# Side-chain swaps in a minibinder against XisI

The target is the XisI protein from cyanobacteria (Cyanophyceae). The site spans helices, strands and loops, and mixes hydrophobic side chains with polar and acidic ones.

Target sequence: MTKSSNYRQIIKKLLTGYYEMAVQGSINLNKIELDKLETDERLAFDEERDQYLWFCSGWEGKNRVRHINMYLQIKDSKIWVEEDNTDLWVVDDLLAAGIPKQDIVLGFHHPSKRAFTEFAPV

Starting minibinder, 91 residues: SKPFFEVKLSSGTILYFGRRGIYSEENGKLVLFFQNREFQKRVLKRLLDEDAKEKIRELFRSQGVELSDEDLEKVRKSFKEFYEELKKELQ

Modelled complex:
């Protein structure tokens, strides 16, 4: 198994796990009538281009709801965290899955800021 | 990550309030998962409504955590504190 193939499996497992927890949470909140949004959680994986999204979409009344929970990509054999509205906890989960810091890029940071982190700048 | 605070229930169960949600040490179970900050704000604000008291008890019970009336008031106070803390961090 190549490094990138391993990383694809880790990313899909993590995002699928988060997605399943969110779907179950929405079911539970609906059952007790705490959430009135007409939204759905979504996964979108493009393994040919290594783009991995977990997002939600729908409606709050007449207002369009669209929100990226997490967007990861694999680029140059490294995992780029492009968007994480879970306050960088995905990085902790990536580390716990055995991915070294030098293979993680904080893509949500401007390139000039990445040199001051423990993670790869590119 | 480290929770913002802990709530000890009358049963001795400890609840942890953190960025990923609310979980119980004794069950090792996540009571409420916060998938994003907008979800956090919306749900926490709703949980503070007066008509949400029974719904809070039902939510926790569905996850194996029984709340007495005293526990429920502690939990609601913690929801308020958490909501206020979240608002500060979004400034």
């Amino acid at each position: 198994m190549t490094k990138s193939s391993n990383y694809r499996q880790i990313i899909k497992k993590l995002l699928t796990g988060y997605y399943e927890m969110a779907v179950q949470g929405s079911i539970n909140l609906n059952k007790i009538e705490l959430d009135k949004l007409e939204t759905d959680e979504r996964l979108a994986f493009d393994e040919e281009r290594d783009q991995y999204l977990w997002f939600c979409s729908g409606w709050e009344g007449k207002n369009r709801v669209r929100h990226i929970n997490m967007y990861l990509q694999i680029k140059d054999s490294k995992i780029w965290v492009e968007e994480d509205n879970t306050d960088l906890w995905v990085v902790d989960d990536l580390l716990a899955a055995g991915i070294p810091k030098q293979d993680i890029v904080l893509g949500f940071h401007h390139p000039s800021k990445r040199a001051f982190t423990e993670f790869a700048p590119v | 990550s480290k929770p913002f605070f802990e709530v000890k229930l009358s049963s001795g169960t400890i609840l942890y309030f953190g960025r990923r949600g609310i979980y119980s040490e004794e069950n090792g179970k996540l009571v409420l998962f916060f998938q994003n900050r907008e979800f956090q704000k919306r749900v926490l604000k709703r949980l503070l409504d007066e008509d949400a008291k029974e719904k809070i008890r039902e939510l926790f019970r569905s996850q194996g955590v029984e709340l007495s009336d005293e526990d429920l008031e502690k939990v609601r106070k913690s929801f308020k504190e958490f909501y206020e803390e979240l608002k500060k961090e979004l400034q």

All structures and changes in binding described here are computed, not measured.

## 1. Arginine 37 to glutamate and leucine 47 to lysine

In the binder's first helix, Arg37 forms a salt bridge with target Asp87, and Leu47 rests against target Leu34. Grafting both swaps onto the starting design greatly loosens its predicted grip.

The mutant has no reliable pose. Glutamate may repel Asp87 and lysine may suit Leu34 poorly, but the two effects cannot be separated.

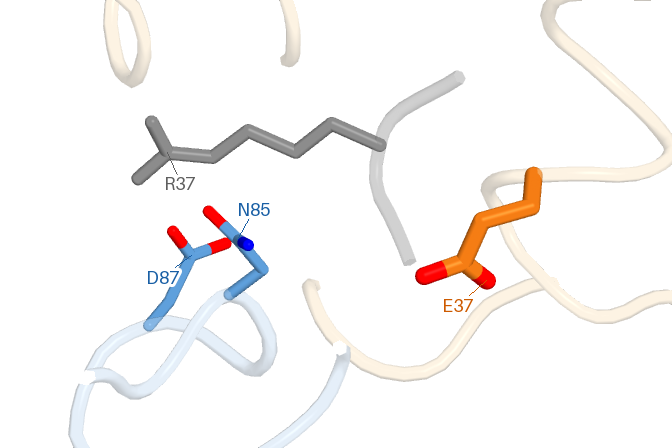
Arginine 37 to glutamate, laid onto the earlier pose near target Asn85 and Asp87, with the old side chain gray, the new one orange and target residues blue. Here and below, any dashes link polar atoms that lie close in one sampled model; only those that persist from model to model count as bonds in the text.

## 2. Leucine 47 to threonine

This mutant changes only binder Leu47, the neighbor of target Leu34. Predicted affinity stays about level, and the swap is not kept.

Threonine only grazes Leu34, while binder Arg46 gains a hydrogen bond to the backbone of target Glu33. The lost packing may be minor, or offset by that bond.

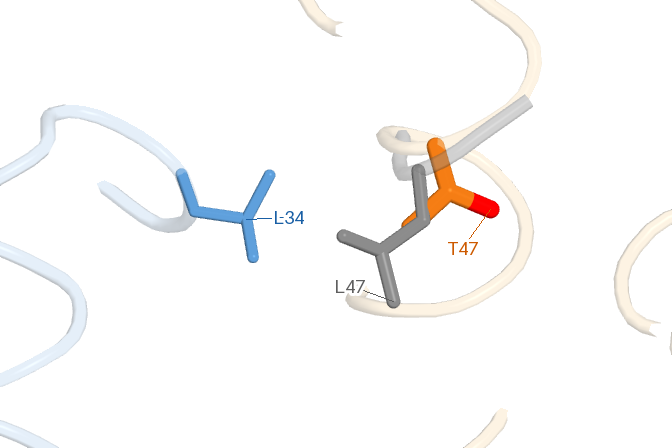
Leucine 47 to threonine, beside target Leu34.

## 3. Glutamine 35 to leucine

Gln35, in a binder loop, lies against target Ala22 and Trp54 and hydrogen-bonds to Glu41. Introducing leucine is expected to lower binding.

No dependable pose emerges. Leucine's side chain cannot donate a hydrogen bond, so losing the link to Glu41 is a plausible cause.

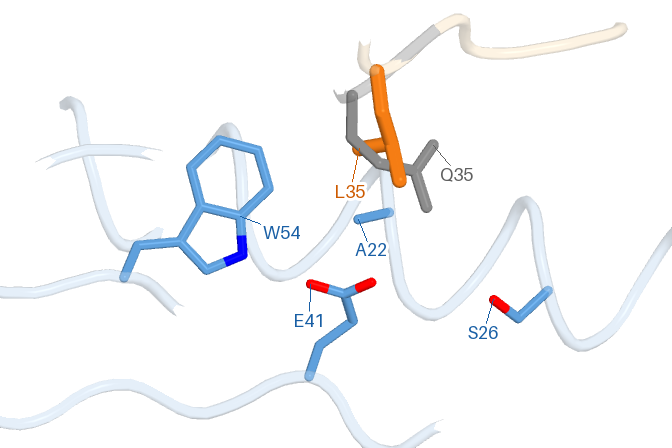
Glutamine 35 to leucine, with target Ala22, Glu41 and Trp54.

## 4. Phenylalanine 33 to methionine

Phe33, on the binder's fourth strand, nestles among target Met21, Ala22 and Trp54. Methionine is predicted to weaken binding greatly.

The mutant's placement is uncertain. A flexible chain, although hydrophobic, probably fills this space less well than a flat ring.

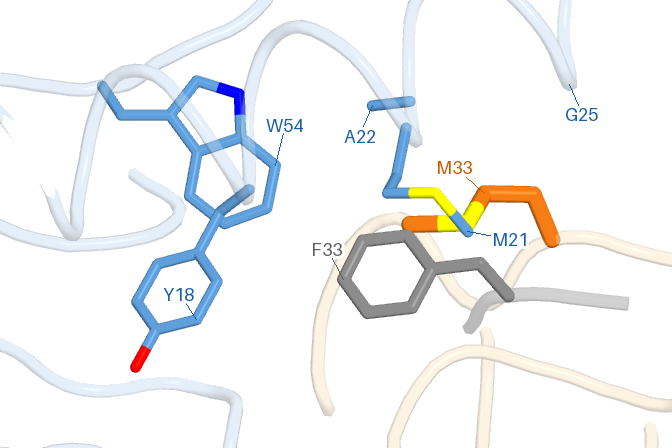
Phenylalanine 33 to methionine, among target Met21, Ala22 and Trp54.

## 5. Asparagine 36 to aspartate

Binder loop residue Asn36 touches target His67 and hydrogen-bonds to Asn69. Modelling aspartate suggests poorer binding, so the starting design still stands.

The pose is again unreliable. Aspartate keeps the shape but trades a hydrogen-bond donor for a negative charge, which this acidic site may disfavor.

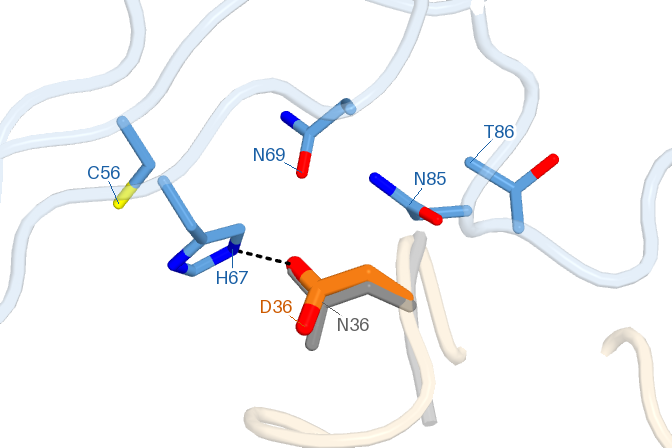
Asparagine 36 to aspartate, near target His67 and Asn69.

## 6. Arginine 20 to phenylalanine

Arg20, in a binder loop, leans on target Trp89 and pairs with Asp93. For phenylalanine, the predicted verdict is favorable, and this mutant becomes the best design so far.

The ring gives up both contacts and settles against target Leu88. The backbones of binder Leu30 and Val31 gain hydrogen bonds to target Asn28, and binder Gln35 packs against target Glu41, while binder Lys55 loses its salt bridge to target Glu33. Hydrophobic packing and a better-seated strand seem to outweigh the lost charge pairs.

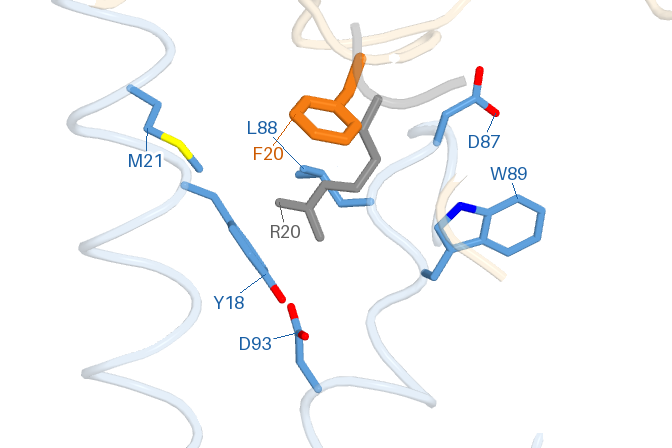
Arginine 20 to phenylalanine, with target Leu88, Trp89 and Asp93.

## 7. Leucine 30 to valine

Leu30, on the binder's fourth strand, contacts target Met21 and Gln24, and its backbone bonds to Asn28. Grafting valine onto the best design so far loosens its modelled grip.

The backbone bond survives but the packing goes, probably because valine is too short. Binder Asn36 also loses its hydrogen bond to target Asn69, and binder Arg37 its contacts with target Asn85.

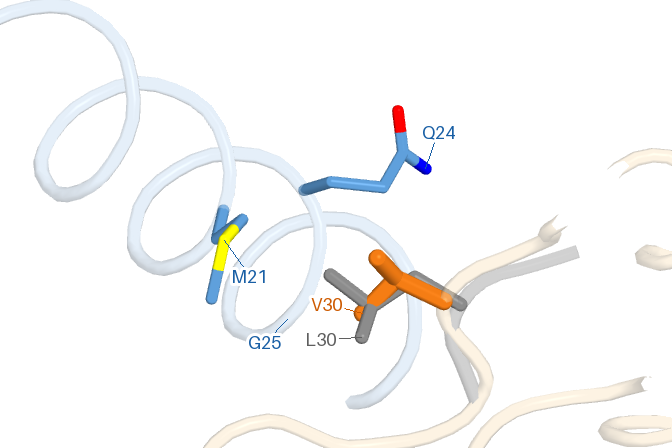
Leucine 30 to valine, near target Met21, Gln24 and Gly25.

## 8. Glutamine 40 to lysine

Gln40, in the binder's first helix, just brushes target Asp87. With lysine, predicted affinity rises, and the swap is carried forward.

Lys40 forms a salt bridge with Asp87. Its reach and positive charge likely turn a marginal contact into a useful one.

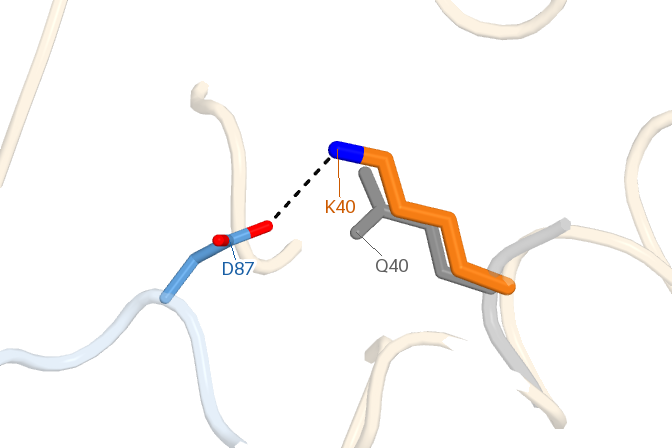
Glutamine 40 to lysine, beside target Asp87.

## 9. Serine 1 to arginine and leucine 30 to valine

The binder's terminal Ser1 lightly touches target Leu88 and Asp92, while Leu30 meets target Met21, Gln24 and Asn28. Introducing both swaps is expected to lower binding sharply.

The pose shifts. Arg1 reaches target Leu88 and Asp93, Val30 keeps only Met21, and binder Phe33 comes away from target Met21, Trp54 and Leu88. The new contacts apparently cannot repay unseating that ring. Valine is unfavorable alone, but need not explain the whole drop.

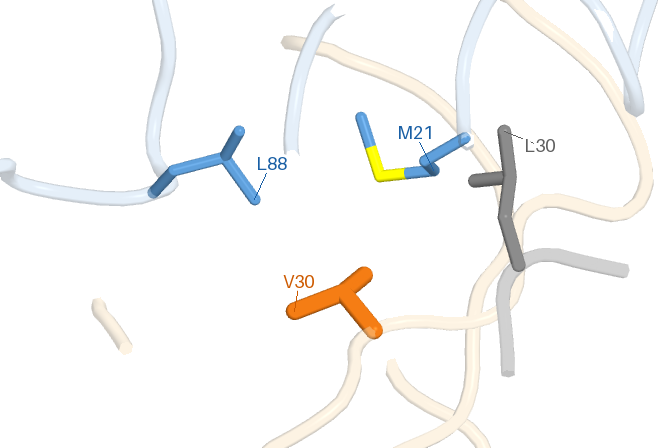
Leucine 30 to valine near target Met21 and Leu88, with the old binder laid onto the new pose.

## 10. Serine 1 to arginine and valine 31 to isoleucine

Binder Ser1 skims target Leu88 and Asp92, and Val31, on the fourth strand, bonds through its backbone to target Asn28. Together the swaps are predicted to strengthen binding, and both are kept.

Arg1 finds no lasting partner on the target, and Ile31 retains the same backbone bond. The contacts do not explain the gain, and neither swap can be credited alone.

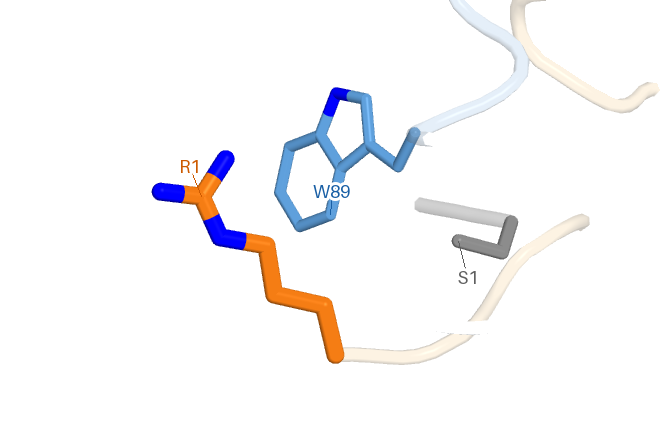
Serine 1 to arginine near target Trp89, with the old binder laid onto the new pose.

## 11. Glutamate 58 to glutamine

Glu58, in the binder's second helix, lies against target Ile32. Modelling glutamine suggests essentially unchanged binding, so glutamate stays.

Glutamine makes the same contact, which probably depends on side-chain shape more than charge.

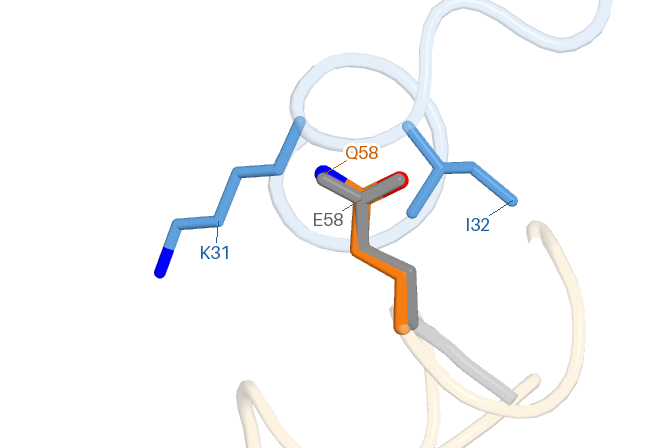
Glutamate 58 to glutamine, by target Lys31 and Ile32.

## 12. Valine 43 to arginine and lysine 55 to glutamate

Val43, in the binder's first helix, grazes target Leu29 and Leu34. Lys55, in the second, touches Leu34 and hydrogen-bonds to the target backbone at Ile32 and Glu33. For this pair, the predicted verdict is strongly unfavorable.

The binder adopts a different pose, with Arg43 pairing with Glu33 and Glu55 making no stable contact. Losing lysine's hydrogen bonds, placing a bulky charge near leucines, or both could be responsible.

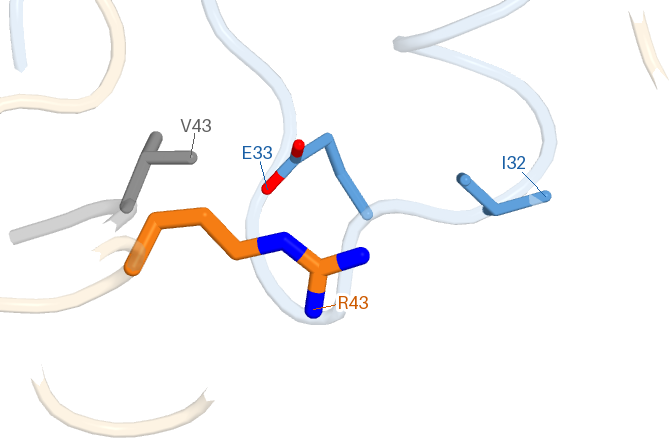
Valine 43 to arginine near target Ile32 and Glu33, with the old binder laid onto the new pose.

## 13. Phenylalanine 33 to leucine

Binder Phe33 now contacts target Met21, Ala22, Trp54 and Leu88. Grafting leucine onto the best design so far greatly loosens its predicted grip.

The binder docks differently, and leucine merely brushes target Gly25. As with methionine, hydrophobicity alone seems no substitute for the ring's size and shape.

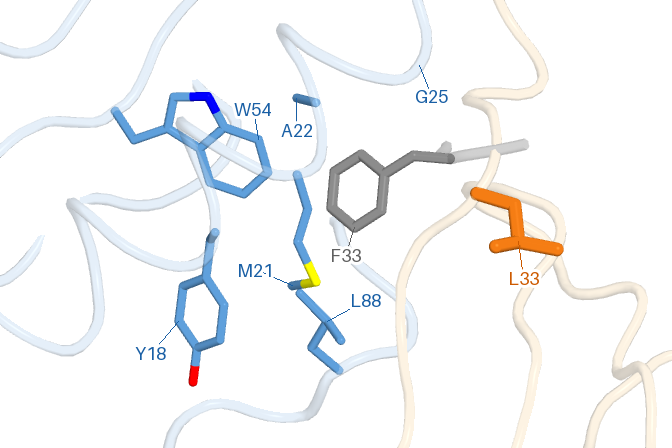
Phenylalanine 33 to leucine, among target Met21, Ala22, Gly25, Trp54 and Leu88.

## 14. Lysine 40 to tyrosine

Binder Lys40 holds a salt bridge to target Asp87. For the tyrosine mutant, computed affinity falls steeply.

Tyrosine hardly touches Asp87, and binder Leu32, Arg37 and Glu58 lose contacts with target Leu29, Asn85 and Ile32, respectively. Lysine outperforms both glutamine and tyrosine, which points to its charge, though the ring's bulk may add to the cost.

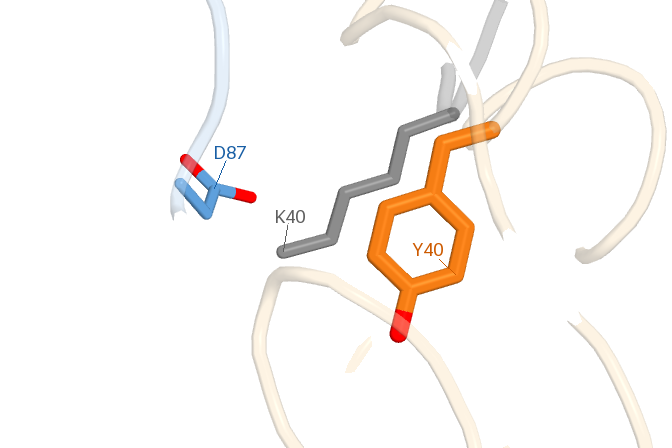
Lysine 40 to tyrosine, beside target Asp87.

## 15. Tyrosine 23 to phenylalanine

Tyr23, on the binder's third strand, makes glancing contact with target Met21. Introducing phenylalanine is expected to raise binding, and the swap joins the best design so far.

Contact with Met21 remains faint, while binder Arg37 gains packing against target Asp87. Dropping the hydroxyl may suit a hydrophobic neighborhood, but the local contacts offer little explanation.

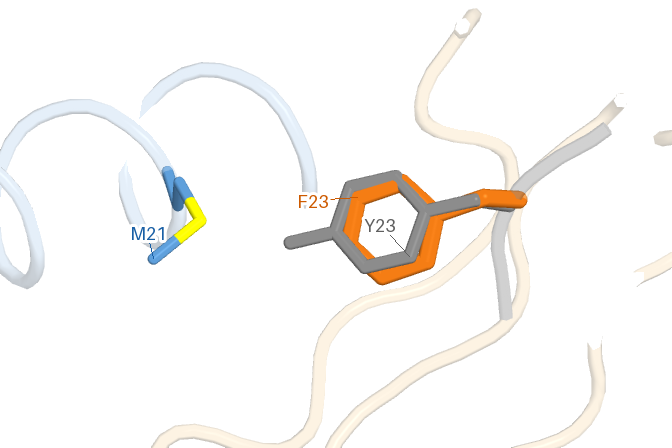
Tyrosine 23 to phenylalanine, near target Met21.

## 16. Lysine 53 to proline

Lys53, in the binder's second helix, has no persistent contact with the target. Proline is predicted to weaken binding greatly.

Proline makes no stable contact either, and binder Arg19 loses its salt bridge to target Asp87. Lacking a backbone amide hydrogen, proline probably distorts the helix and disturbs the interface indirectly.

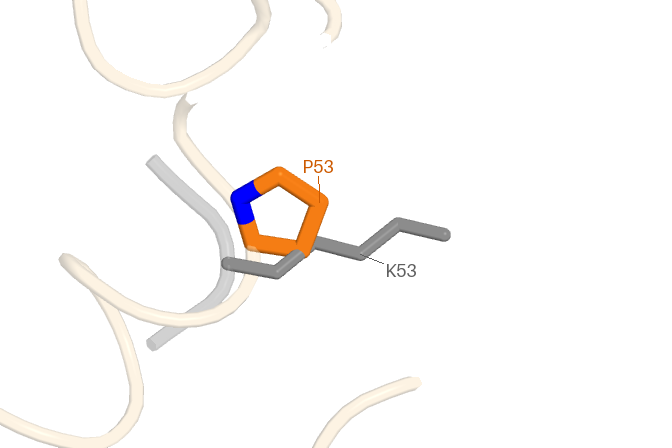
Lysine 53 to proline, with no target residue close enough to draw.

## 17. Valine 43 to isoleucine

Val43, in the binder's first helix, only just reaches target Leu29. Modelling isoleucine suggests about the same binding, so valine stays.

The longer side chain does pack against Leu29, but the added contact seems too small to matter.

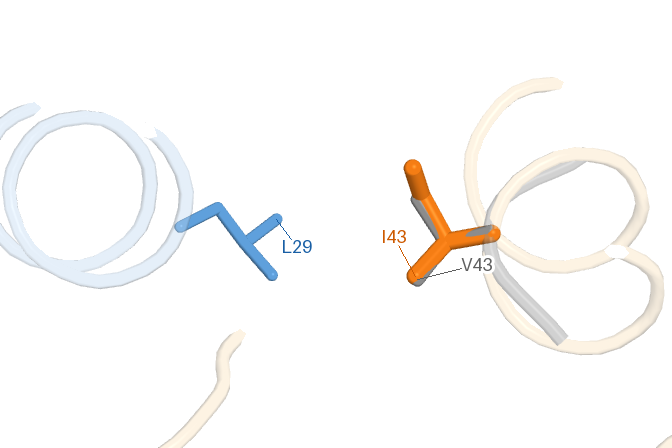
Valine 43 to isoleucine, beside target Leu29.

## The final design and what the target wants

The overall best is mutant 15, predicted to bind far better than the start, with a confidently modelled interface. It carries serine 1 to arginine, arginine 20 to phenylalanine, tyrosine 23 to phenylalanine, valine 31 to isoleucine and glutamine 40 to lysine.

Final sequence: RKPFFEVKLSSGTILYFGRFGIFSEENGKLILFFQNREFKKRVLKRLLDEDAKEKIRELFRSQGVELSDEDLEKVRKSFKEFYEELKKELQ

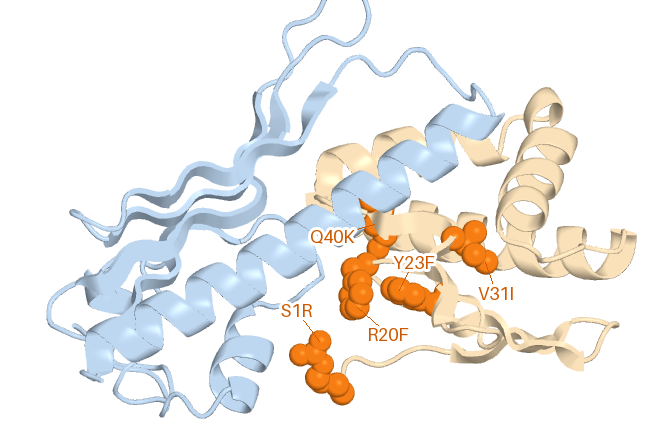
The final complex, with the target pale blue, the binder pale orange and side chains that differ from the start as orange spheres.

The predictions favor a closely fitted hydrophobic center: phenylalanine at binder position 33 against target Met21, Ala22, Trp54 and Leu88, leucine at 30 reaching Met21, and phenylalanine at 20 against Leu88. Phenylalanine is also preferred to tyrosine at 23. Alongside, they favor neutral amides at binder positions 35 and 36, bonding to target Glu41 and Asn69, and a strand whose backbone meets target Asn28.

Positive charge is favored around target Asp87, where binder Lys40 joins Arg19 and Arg37. Binder Lys55, which bonds to the target backbone, looks worth keeping, though neither it nor Arg37 is tested alone. Binder positions 43, 47 and 58 tolerate the uncharged swaps tried.

The predictions argue against replacing the ring at 33, shortening 30, giving up the amides at 35 and 36 or the charge at 40, and putting proline into the second helix. They also give no reward to mutants that gain a salt bridge while moving the binder out of its pose.